Q: What surface of the target does the binder cover?

A: The target is a bacterial protein of the nuclear transport factor 2 family. The binder, a nanobody, covers part of a helix, neighbouring strands and several loops, where charged and greasy side chains mingle. The structures and binding effects here may be plausible, but all are computed rather than measured.

Q: The target sequence is: MMTEGEKLIIELFEKIKKQQWDDIDKFIHPAFQSVHQDGSRNKEEEITTLKGLHMGEYYLSDFKMTQEQSLMVVTYTVRAQELIDGKHTLTKPSQRLSVFVKSRGRWRWLAHANFIPIEEVK

The starting nanobody is: EVQLVESGGGLVQPGGSLRLSCAASGYTDRILSTGWYRQAPGKGREFVAAINQFGKIRYADSVKGRFTISRDNSKNTVYLQMNSLRAEDTAVYYCAALLYGPDEYLYWGQGTQVTVSS

Structure prediction before any mutation:
Amino acid sequence: MMTEGEKLIIELFEKIKKQQWDDIDKFIHPAFQSVHQDGSRNKEEEITTLKGLHMGEYYLSDFKMTQEQSLMVVTYTVRAQELIDGKHTLTKPSQRLSVFVKSRGRWRWLAHANFIPIEEVK
Amino acid sequence: EVQLVESGGGLVQPGGSLRLSCAASGYTDRILSTGWYRQAPGKGREFVAAINQFGKIRYADSVKGRFTISRDNSKNTVYLQMNSLRAEDTAVYYCAALLYGPDEYLYWGQGTQVTVSS
């Protein structure tokens, strides 16, 4: 049986895949912040990068969630298909952390950390 | 695929200056961040500087105040102005680009040698 945290993450990825930007805007908290390899992002910056994303199918695993009152922390692993030079390539697994906050009956994406393996590419 | 071509390396005296260039081609509209790493003989590759699509700049502490990164979007080119060069700046300098994607990729150039020698 899917947990509420799993449902929230699947909802997020479906909105991204289907490019539902009005829905994504409502899903993201105004004070959103995230950390990526190139630095931190606010809400507007995160949406900008999501719009540039050309994600295909995705595969989620290793869900762990902790809920404390109106806060939910979800960690998980994702692999996704990307269109690179006209070819679909499945990414390596990467670990993610997301924080959601519930206000007036609605969960909103509050924070995110995107971790990727360090690799030497020549 | 993104191709990165570095230029501007060379031999320079201590206290001198060099300007490195990194020209990007191919898949350039997906570049999130471009920056520089360096590798001295017998050492690991270390971060030097980066600039992202929003104009946010990061420097390694060892180069702060001496190096300046900048970008010309019309040429898909990132520059590293290196002033007050020291012997310890001697290294191969690699351009690196971080691309959009669910699993953000880091692409590397072939490197350009910088040698600071009296």

Numbering runs sequentially along each chain, with no antibody scheme. In the first trial, does Y100H lower predicted binding?

A: No, it holds steady, so the baseline, our best design so far, stays. Tyr100, in the binder's CDR3 loop, rests on the target's helix at Thr49. Histidine keeps that contact, hydrogen-bonds to the Thr49 backbone and reaches Gly52. Lost contacts in CDR1 may offset those gains.

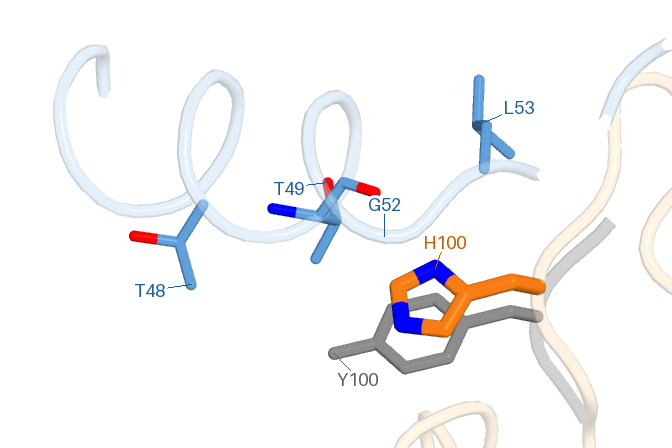
Y100H, with the old side chain gray, the new one orange and the target's Thr48, Thr49, Gly52 and Leu53 blue. The close-ups each come from a single predicted structure, whose polar contacts are dashed; only those that persist from model to model count as bonds in the text.

Q: Does G101S improve predicted recognition of the target?

A: Yes, recognition improves, and Ser101 enters the baseline. Glycine at this CDR3 position only grazes the target's Leu53 and Glu82. Serine hydrogen-bonds to Glu82, and giving that acid a partner plausibly explains the gain, even though the binder's Tyr27 loses its contacts.

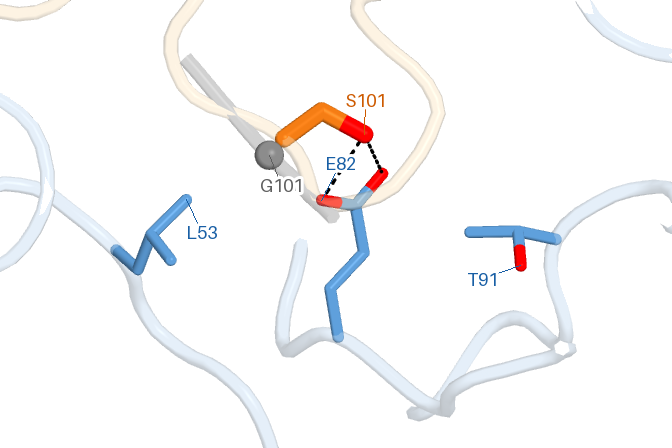
G101S beside the target's Leu53, Glu82 and Thr91.

Q: Which is expected to bind more tightly, F54W+Y107N or the baseline?

A: The baseline. Phe54 in CDR2 lies against the target's Glu45, Thr48 and Thr49, while Tyr107 in CDR3 just brushes Ile84. The variant has no reliable modelled placement, so its contacts cannot explain the loss. Tryptophan may be too bulky there, but neither substitution is tested alone.

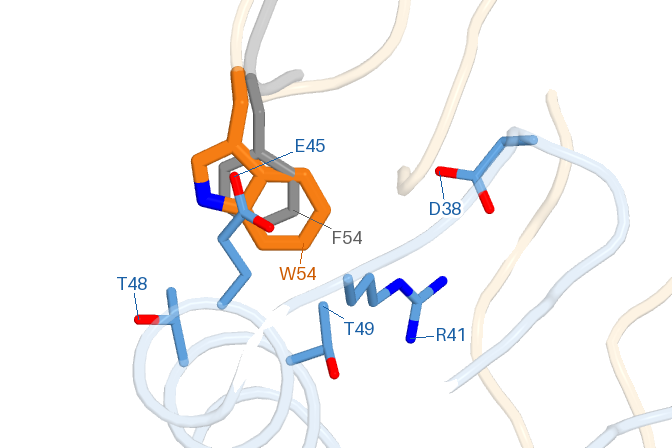
F54W near the target's Arg41, Glu45, Thr48 and Thr49.

Q: Does predicted binding drop with L32F+L98M?

A: No, it stays level, and neither is kept. In CDR1, Leu32 touches the target's Thr49, and phenylalanine also spreads onto Asp38 and Arg41. In CDR3, methionine covers Gln37 and Asp38 just as Leu98 does. The binder's Asn52 loses its hydrogen bond to Asp38, perhaps cancelling the added packing.

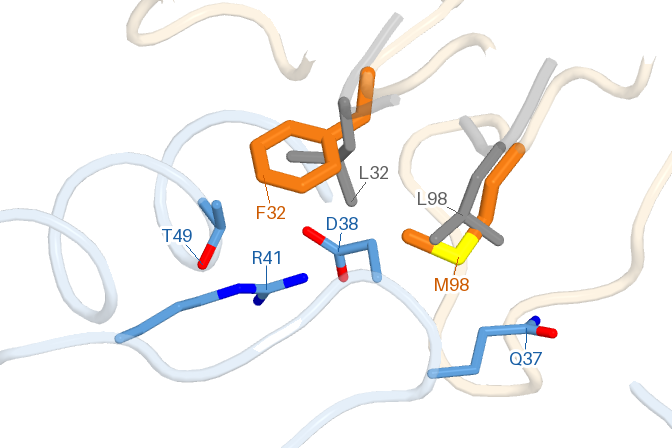
L32F+L98M with the target's Gln37, Asp38, Arg41 and Thr49.

Q: Is the target better recognized with P102V, according to the predictions?

A: Yes, and Val102 joins the baseline. Pro102 in CDR3 sits against the target's Ala80, Glu82 and Thr91, its backbone hydrogen-bonded to Arg96. Valine trades Thr91 for the greasy Met55 and adds a backbone hydrogen bond to Glu82. Unlike proline, it has a backbone NH to donate, which probably contributes.

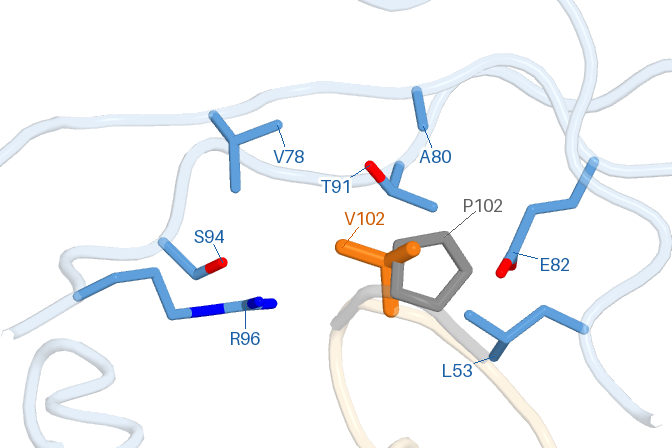
P102V among the target's Ala80, Glu82, Thr91 and Arg96.

Q: Compare Y100L with the baseline: which has the tighter predicted binding?

A: Neither; they look equivalent, so Tyr100 stays. Leucine keeps tyrosine's contacts with the target's Thr49 and Gly52 and adds Leu53, while the binder's Leu32 loses its packing. This stretch of helix apparently does not need an aromatic partner.

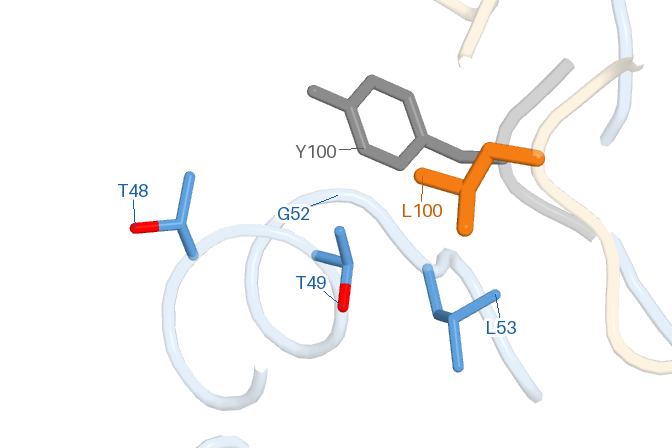
Y100L against the target's Thr49, Gly52 and Leu53.

Q: Does L98F weaken computed binding?

A: Yes, it drops, and Leu98 stays. In this baseline leucine touches the target's Asp38; phenylalanine adds Gln37, but the binder's Asn52 loses its hydrogen bond to Asp38. That bond also disappears in the neutral L32F+L98M trial, so it is hardly the whole explanation. A rigid ring may fit this loop poorly.

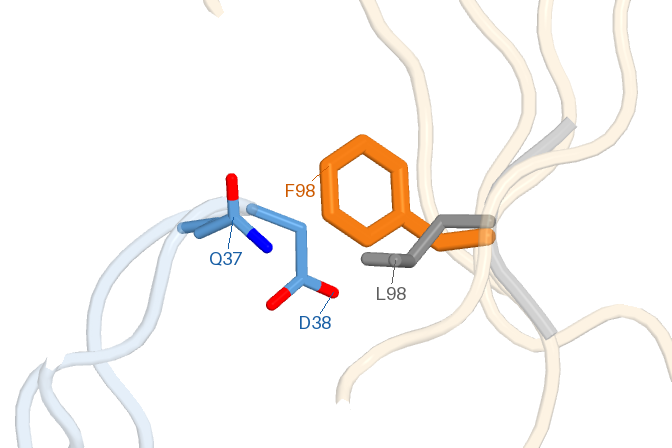
L98F beside the target's Gln37 and Asp38.

Q: Does Y100L+S101G+D103N improve predicted recognition?

A: Yes, and all three go into the baseline. Leu100 again reaches the target's Leu53, while returning to Gly101 gives up serine's hydrogen bond to Glu82. Asp103, also in CDR3, sits near that same acid, where like charges repel. Neutral asparagine removes the repulsion, keeps the Thr91 contact and the bond to the Lys92 backbone, touches Pro117, and hydrogen-bonds to Ser94 and Arg96. That is an attractive explanation, but D103N is never isolated, so the gain belongs to the combination.

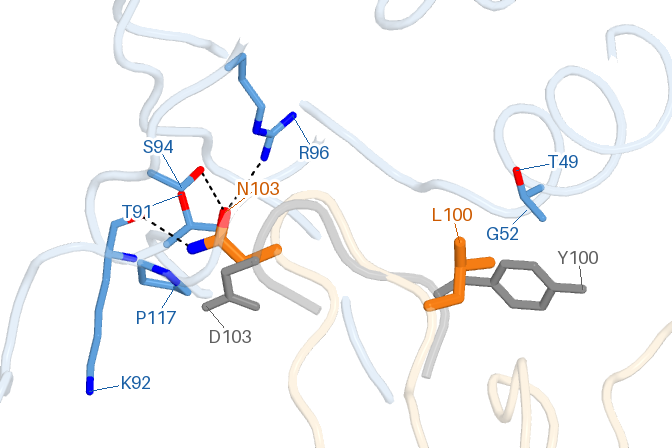
D103N and Y100L with the target's Thr49, Gly52, Lys92, Ser94 and Arg96.

Q: Which is modelled to bind more tightly, L98I+Y105A or the baseline?

A: They come out alike, and the baseline stands. Isoleucine covers the target's Gln37 and Asp38 as leucine does. Tyr105 in CDR3 leans on the target's Pro117, whereas alanine finds no lasting contact. That ring seems dispensable, at least alongside Ile98.

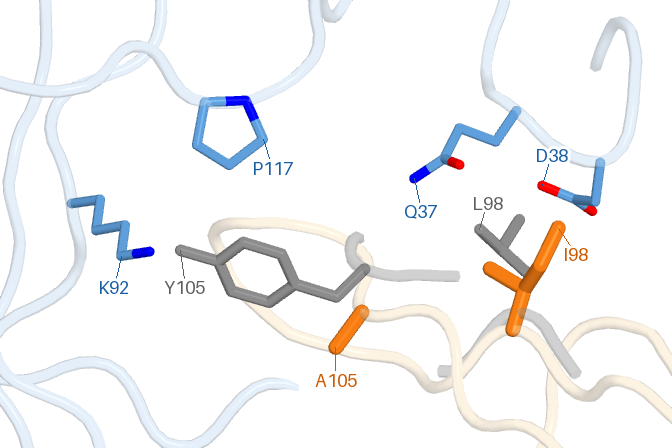
L98I+Y105A near the target's Gln37, Asp38, Lys92 and Pro117.

Q: Does predicted binding fall with V102A+L106K?

A: Yes, it falls, and both are dropped. Alanine loses valine's packing and its backbone bonds to the target's Glu82 and Arg96, merely skimming Ile84 as the binder shifts position. Leu106 in CDR3 grazes Gln37, and lysine holds no contact. Losing the valine anchor is a likely cause, though lysine may share the responsibility.

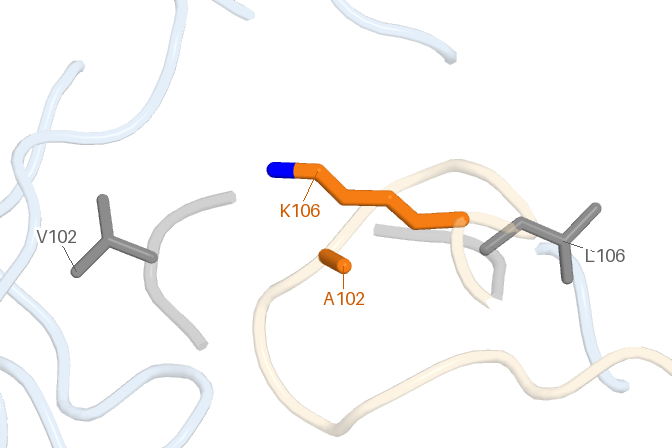
V102A+L106K, with the old binder laid onto the new pose and no target residue near enough to draw.

Q: Does Q53I+L106Y give better computed recognition?

A: Yes, recognition improves, and both enter the baseline. In CDR2, glutamine and isoleucine alike only brush the target's Thr49. Tyr106 settles against Gln37, which leucine scarcely reaches; a flat ring can lie well along an amide side chain. The binder's Tyr27 also gains a bond to the target's Asp85 backbone, and its Phe54 reaches Arg41. Neither substitution can be credited separately.

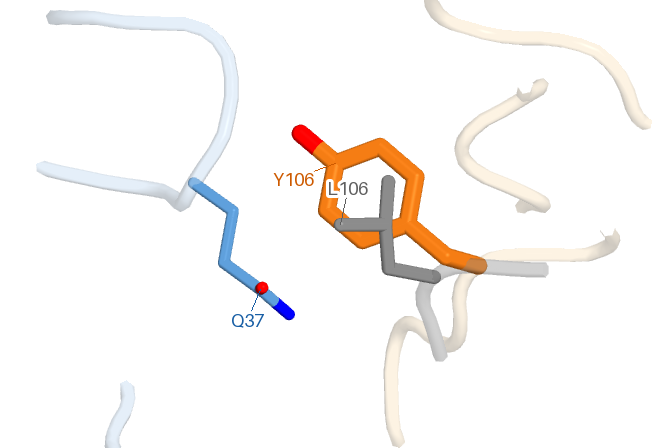
L106Y beside the target's Gln37.

Q: Between S33H+R58S+L100S and the baseline, which is predicted to bind more tightly?

A: The baseline, by a wide margin. His33 in CDR1 touches the target's Asp38 as serine does, and Ser58 in CDR2 loses arginine's faint contact with Gln37 and Asp38. Ser100 gives up leucine's packing on the helix, just grazing Gly52. The binder's Asn52 also lets go of Asp38. Uncovering the helix and disturbing the Asp38 contacts could both matter.

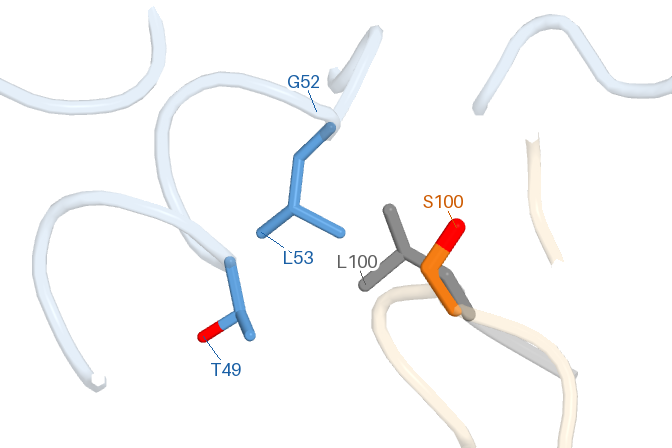
L100S with the target's Thr49, Gly52 and Leu53.

Q: Does Y27H+L32F+R58K reduce expected binding?

A: Yes, it drops, so none is kept. Tyr27 in CDR1 rests on the target's Asp85 and bonds to its backbone; histidine hydrogen-bonds to Asp85 without the packing. Phe32 presses on Asp38, Arg41 and Thr49, which leucine now barely reaches, and Lys58 gains a bond to the Asp38 backbone. The binder's Glu1 and Arg30 lose their links to Asp85, with Arg30 pairing with Glu82 instead. These mixed changes reveal no single cause.

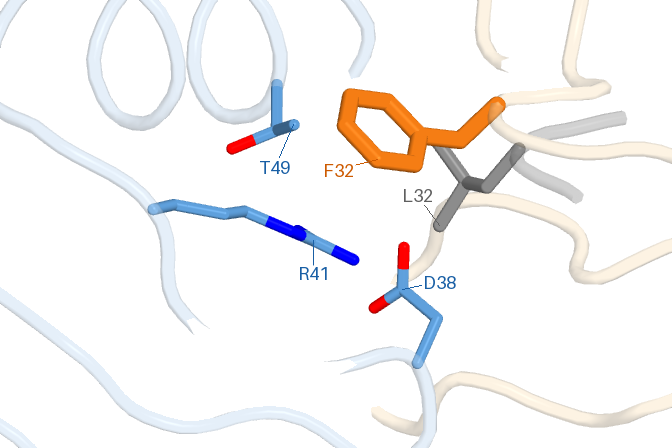
L32F beside the target's Asp38, Arg41 and Thr49.

Q: Does V102H improve recognition in the predictions?

A: No, recognition worsens sharply, and Val102 stays. Histidine keeps the backbone bonds to the target's Glu82 and Arg96 but moves its packing from Glu82 and Thr91 to Phe13 and Val78, still touching Met55 and Ala80. Burying a larger, polar ring in this greasy pocket is probably costly. CDR1 also loses contacts with the target's Ile84 and Asp85.

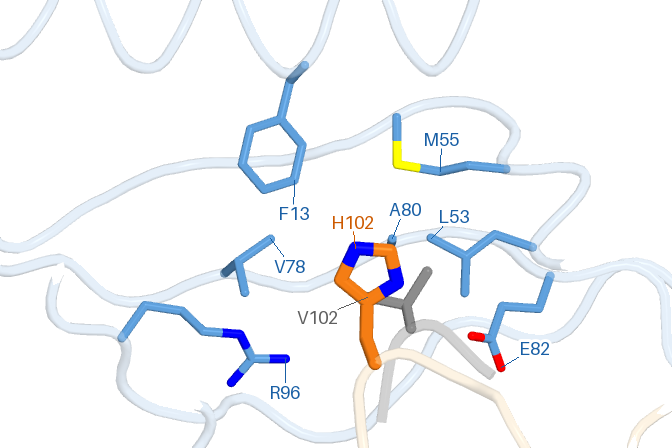
V102H among the target's Phe13, Met55, Val78 and Ala80.

Q: Which has the stronger computed binding, Y27N or the baseline?

A: Neither, so Tyr27 remains. Asparagine hydrogen-bonds to the target's Asp85 without tyrosine's packing, and the binder's Arg30 loses its salt bridge to that acid. Neither the ring nor the bridge appears essential.

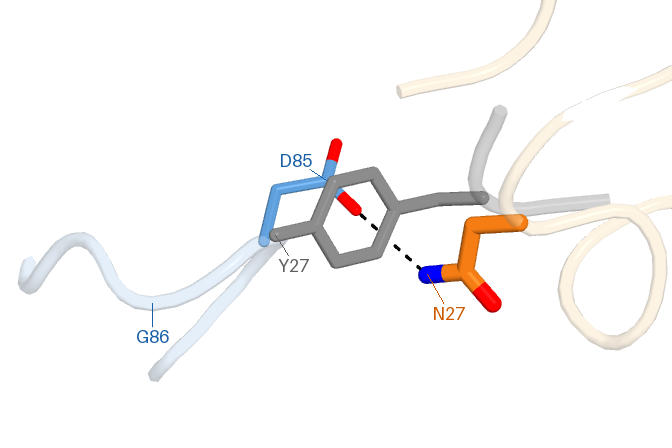
Y27N near the target's Asp85 and Gly86.

Q: Does predicted binding drop with L32I+K56L+N103R?

A: Yes, and the baseline is unchanged. Position 32 and CDR2's position 56 only skim the target around Asp38, before and after. Arg103 lies against the target's Thr91, Lys92 and Pro117 but loses asparagine's hydrogen bonds to Lys92, Ser94 and Arg96. That loss is the likeliest cause, though it is not isolated and CDR1 loosens too.

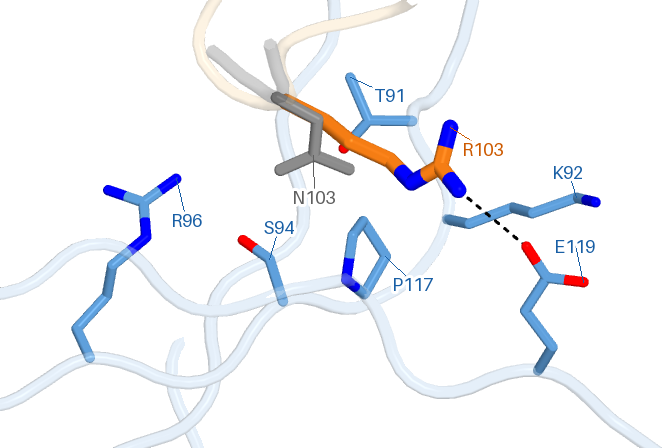
N103R with the target's Thr91, Lys92, Ser94, Arg96 and Pro117.

Q: Does N103F improve modelled recognition?

A: No, it worsens, and Asn103 stays. Phenylalanine spreads over the target's Thr91 through Ser94, but its ring cannot replace asparagine's hydrogen bonds, and CDR1 contacts slip again. As with arginine, packing seems a poor substitute for a compact polar group.

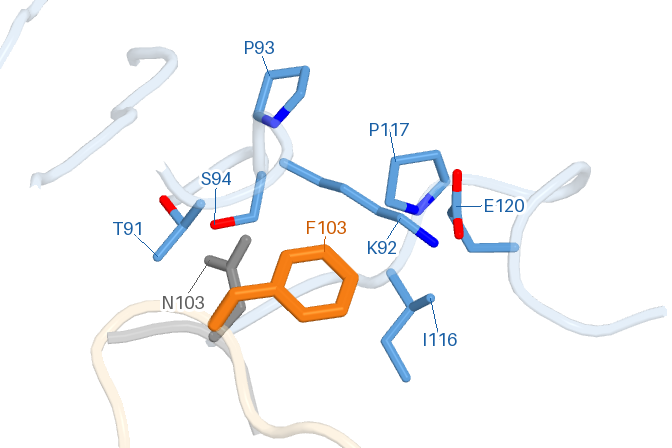
N103F along the target's Thr91, Lys92, Pro93 and Ser94.

Q: Compare Y27I with the baseline: which is expected to bind more tightly?

A: They look equivalent, so Tyr27 stays. Isoleucine keeps the packing on the target's Asp85 but loses the hydrogen bond, and the binder's Arg30 loses its salt bridge. Taken with Y27N, this suggests a tolerant position.

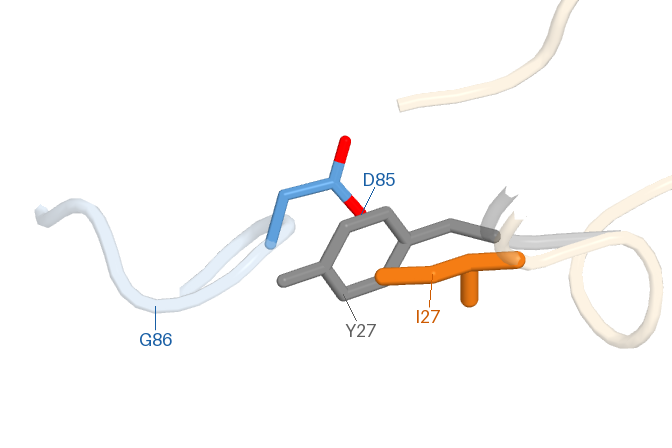
Y27I beside the target's Asp85 and Gly86.

Q: Which design is best overall?

A: The one carrying Q53I+Y100L+P102V+D103N+L106Y, with position 101 back to glycine. It is predicted to bind far better than the start, with a confidently modelled interface.

Its sequence is: EVQLVESGGGLVQPGGSLRLSCAASGYTDRILSTGWYRQAPGKGREFVAAINIFGKIRYADSVKGRFTISRDNSKNTVYLQMNSLRAEDTAVYYCAALLLGVNEYYYWGQGTQVTVSS

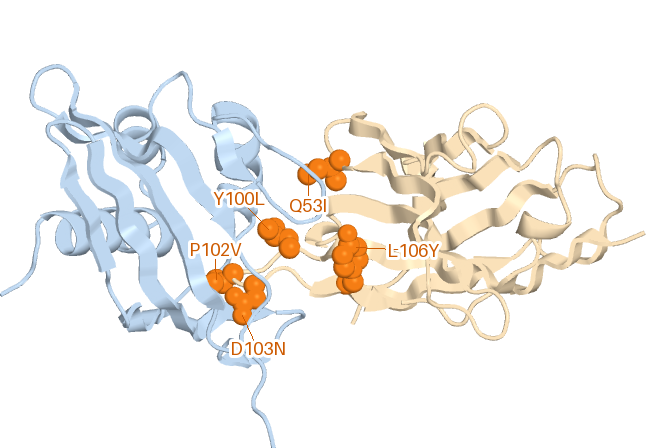
The final complex, with the target pale blue, the binder pale orange and side chains that differ from the start as orange spheres.

Q: What does this target want from a binder?

A: The predictions favor an interface centred on CDR3. Position 102 suits a compact hydrophobic side chain, valine, against the target's Met55 and Ala80, with its backbone bonding to Glu82 and Arg96. Position 103 suits a small, neutral hydrogen-bonding group, asparagine, facing Lys92, Ser94 and Arg96. Leucine, tyrosine or histidine can cover the helix from position 100, and position 98 prefers a non-aromatic hydrophobic residue over Gln37 and Asp38.

The favored design also has Tyr106 on the target's Gln37, Asn52 bonded to Asp38 and Phe54 against the helix. Its Glu104 pairs with the target's His36 and Arg41, though no trial tests that. Binder positions 27 and 105 appear forgiving.

The predictions argue against histidine at 102 and phenylalanine at 98 or 103. Less certainly, since they occur only in combinations, they also disfavor Trp54, Ser100, Ala102 and Arg103. Extra contact alone is not enough: the side chain's size and polarity have to match the site.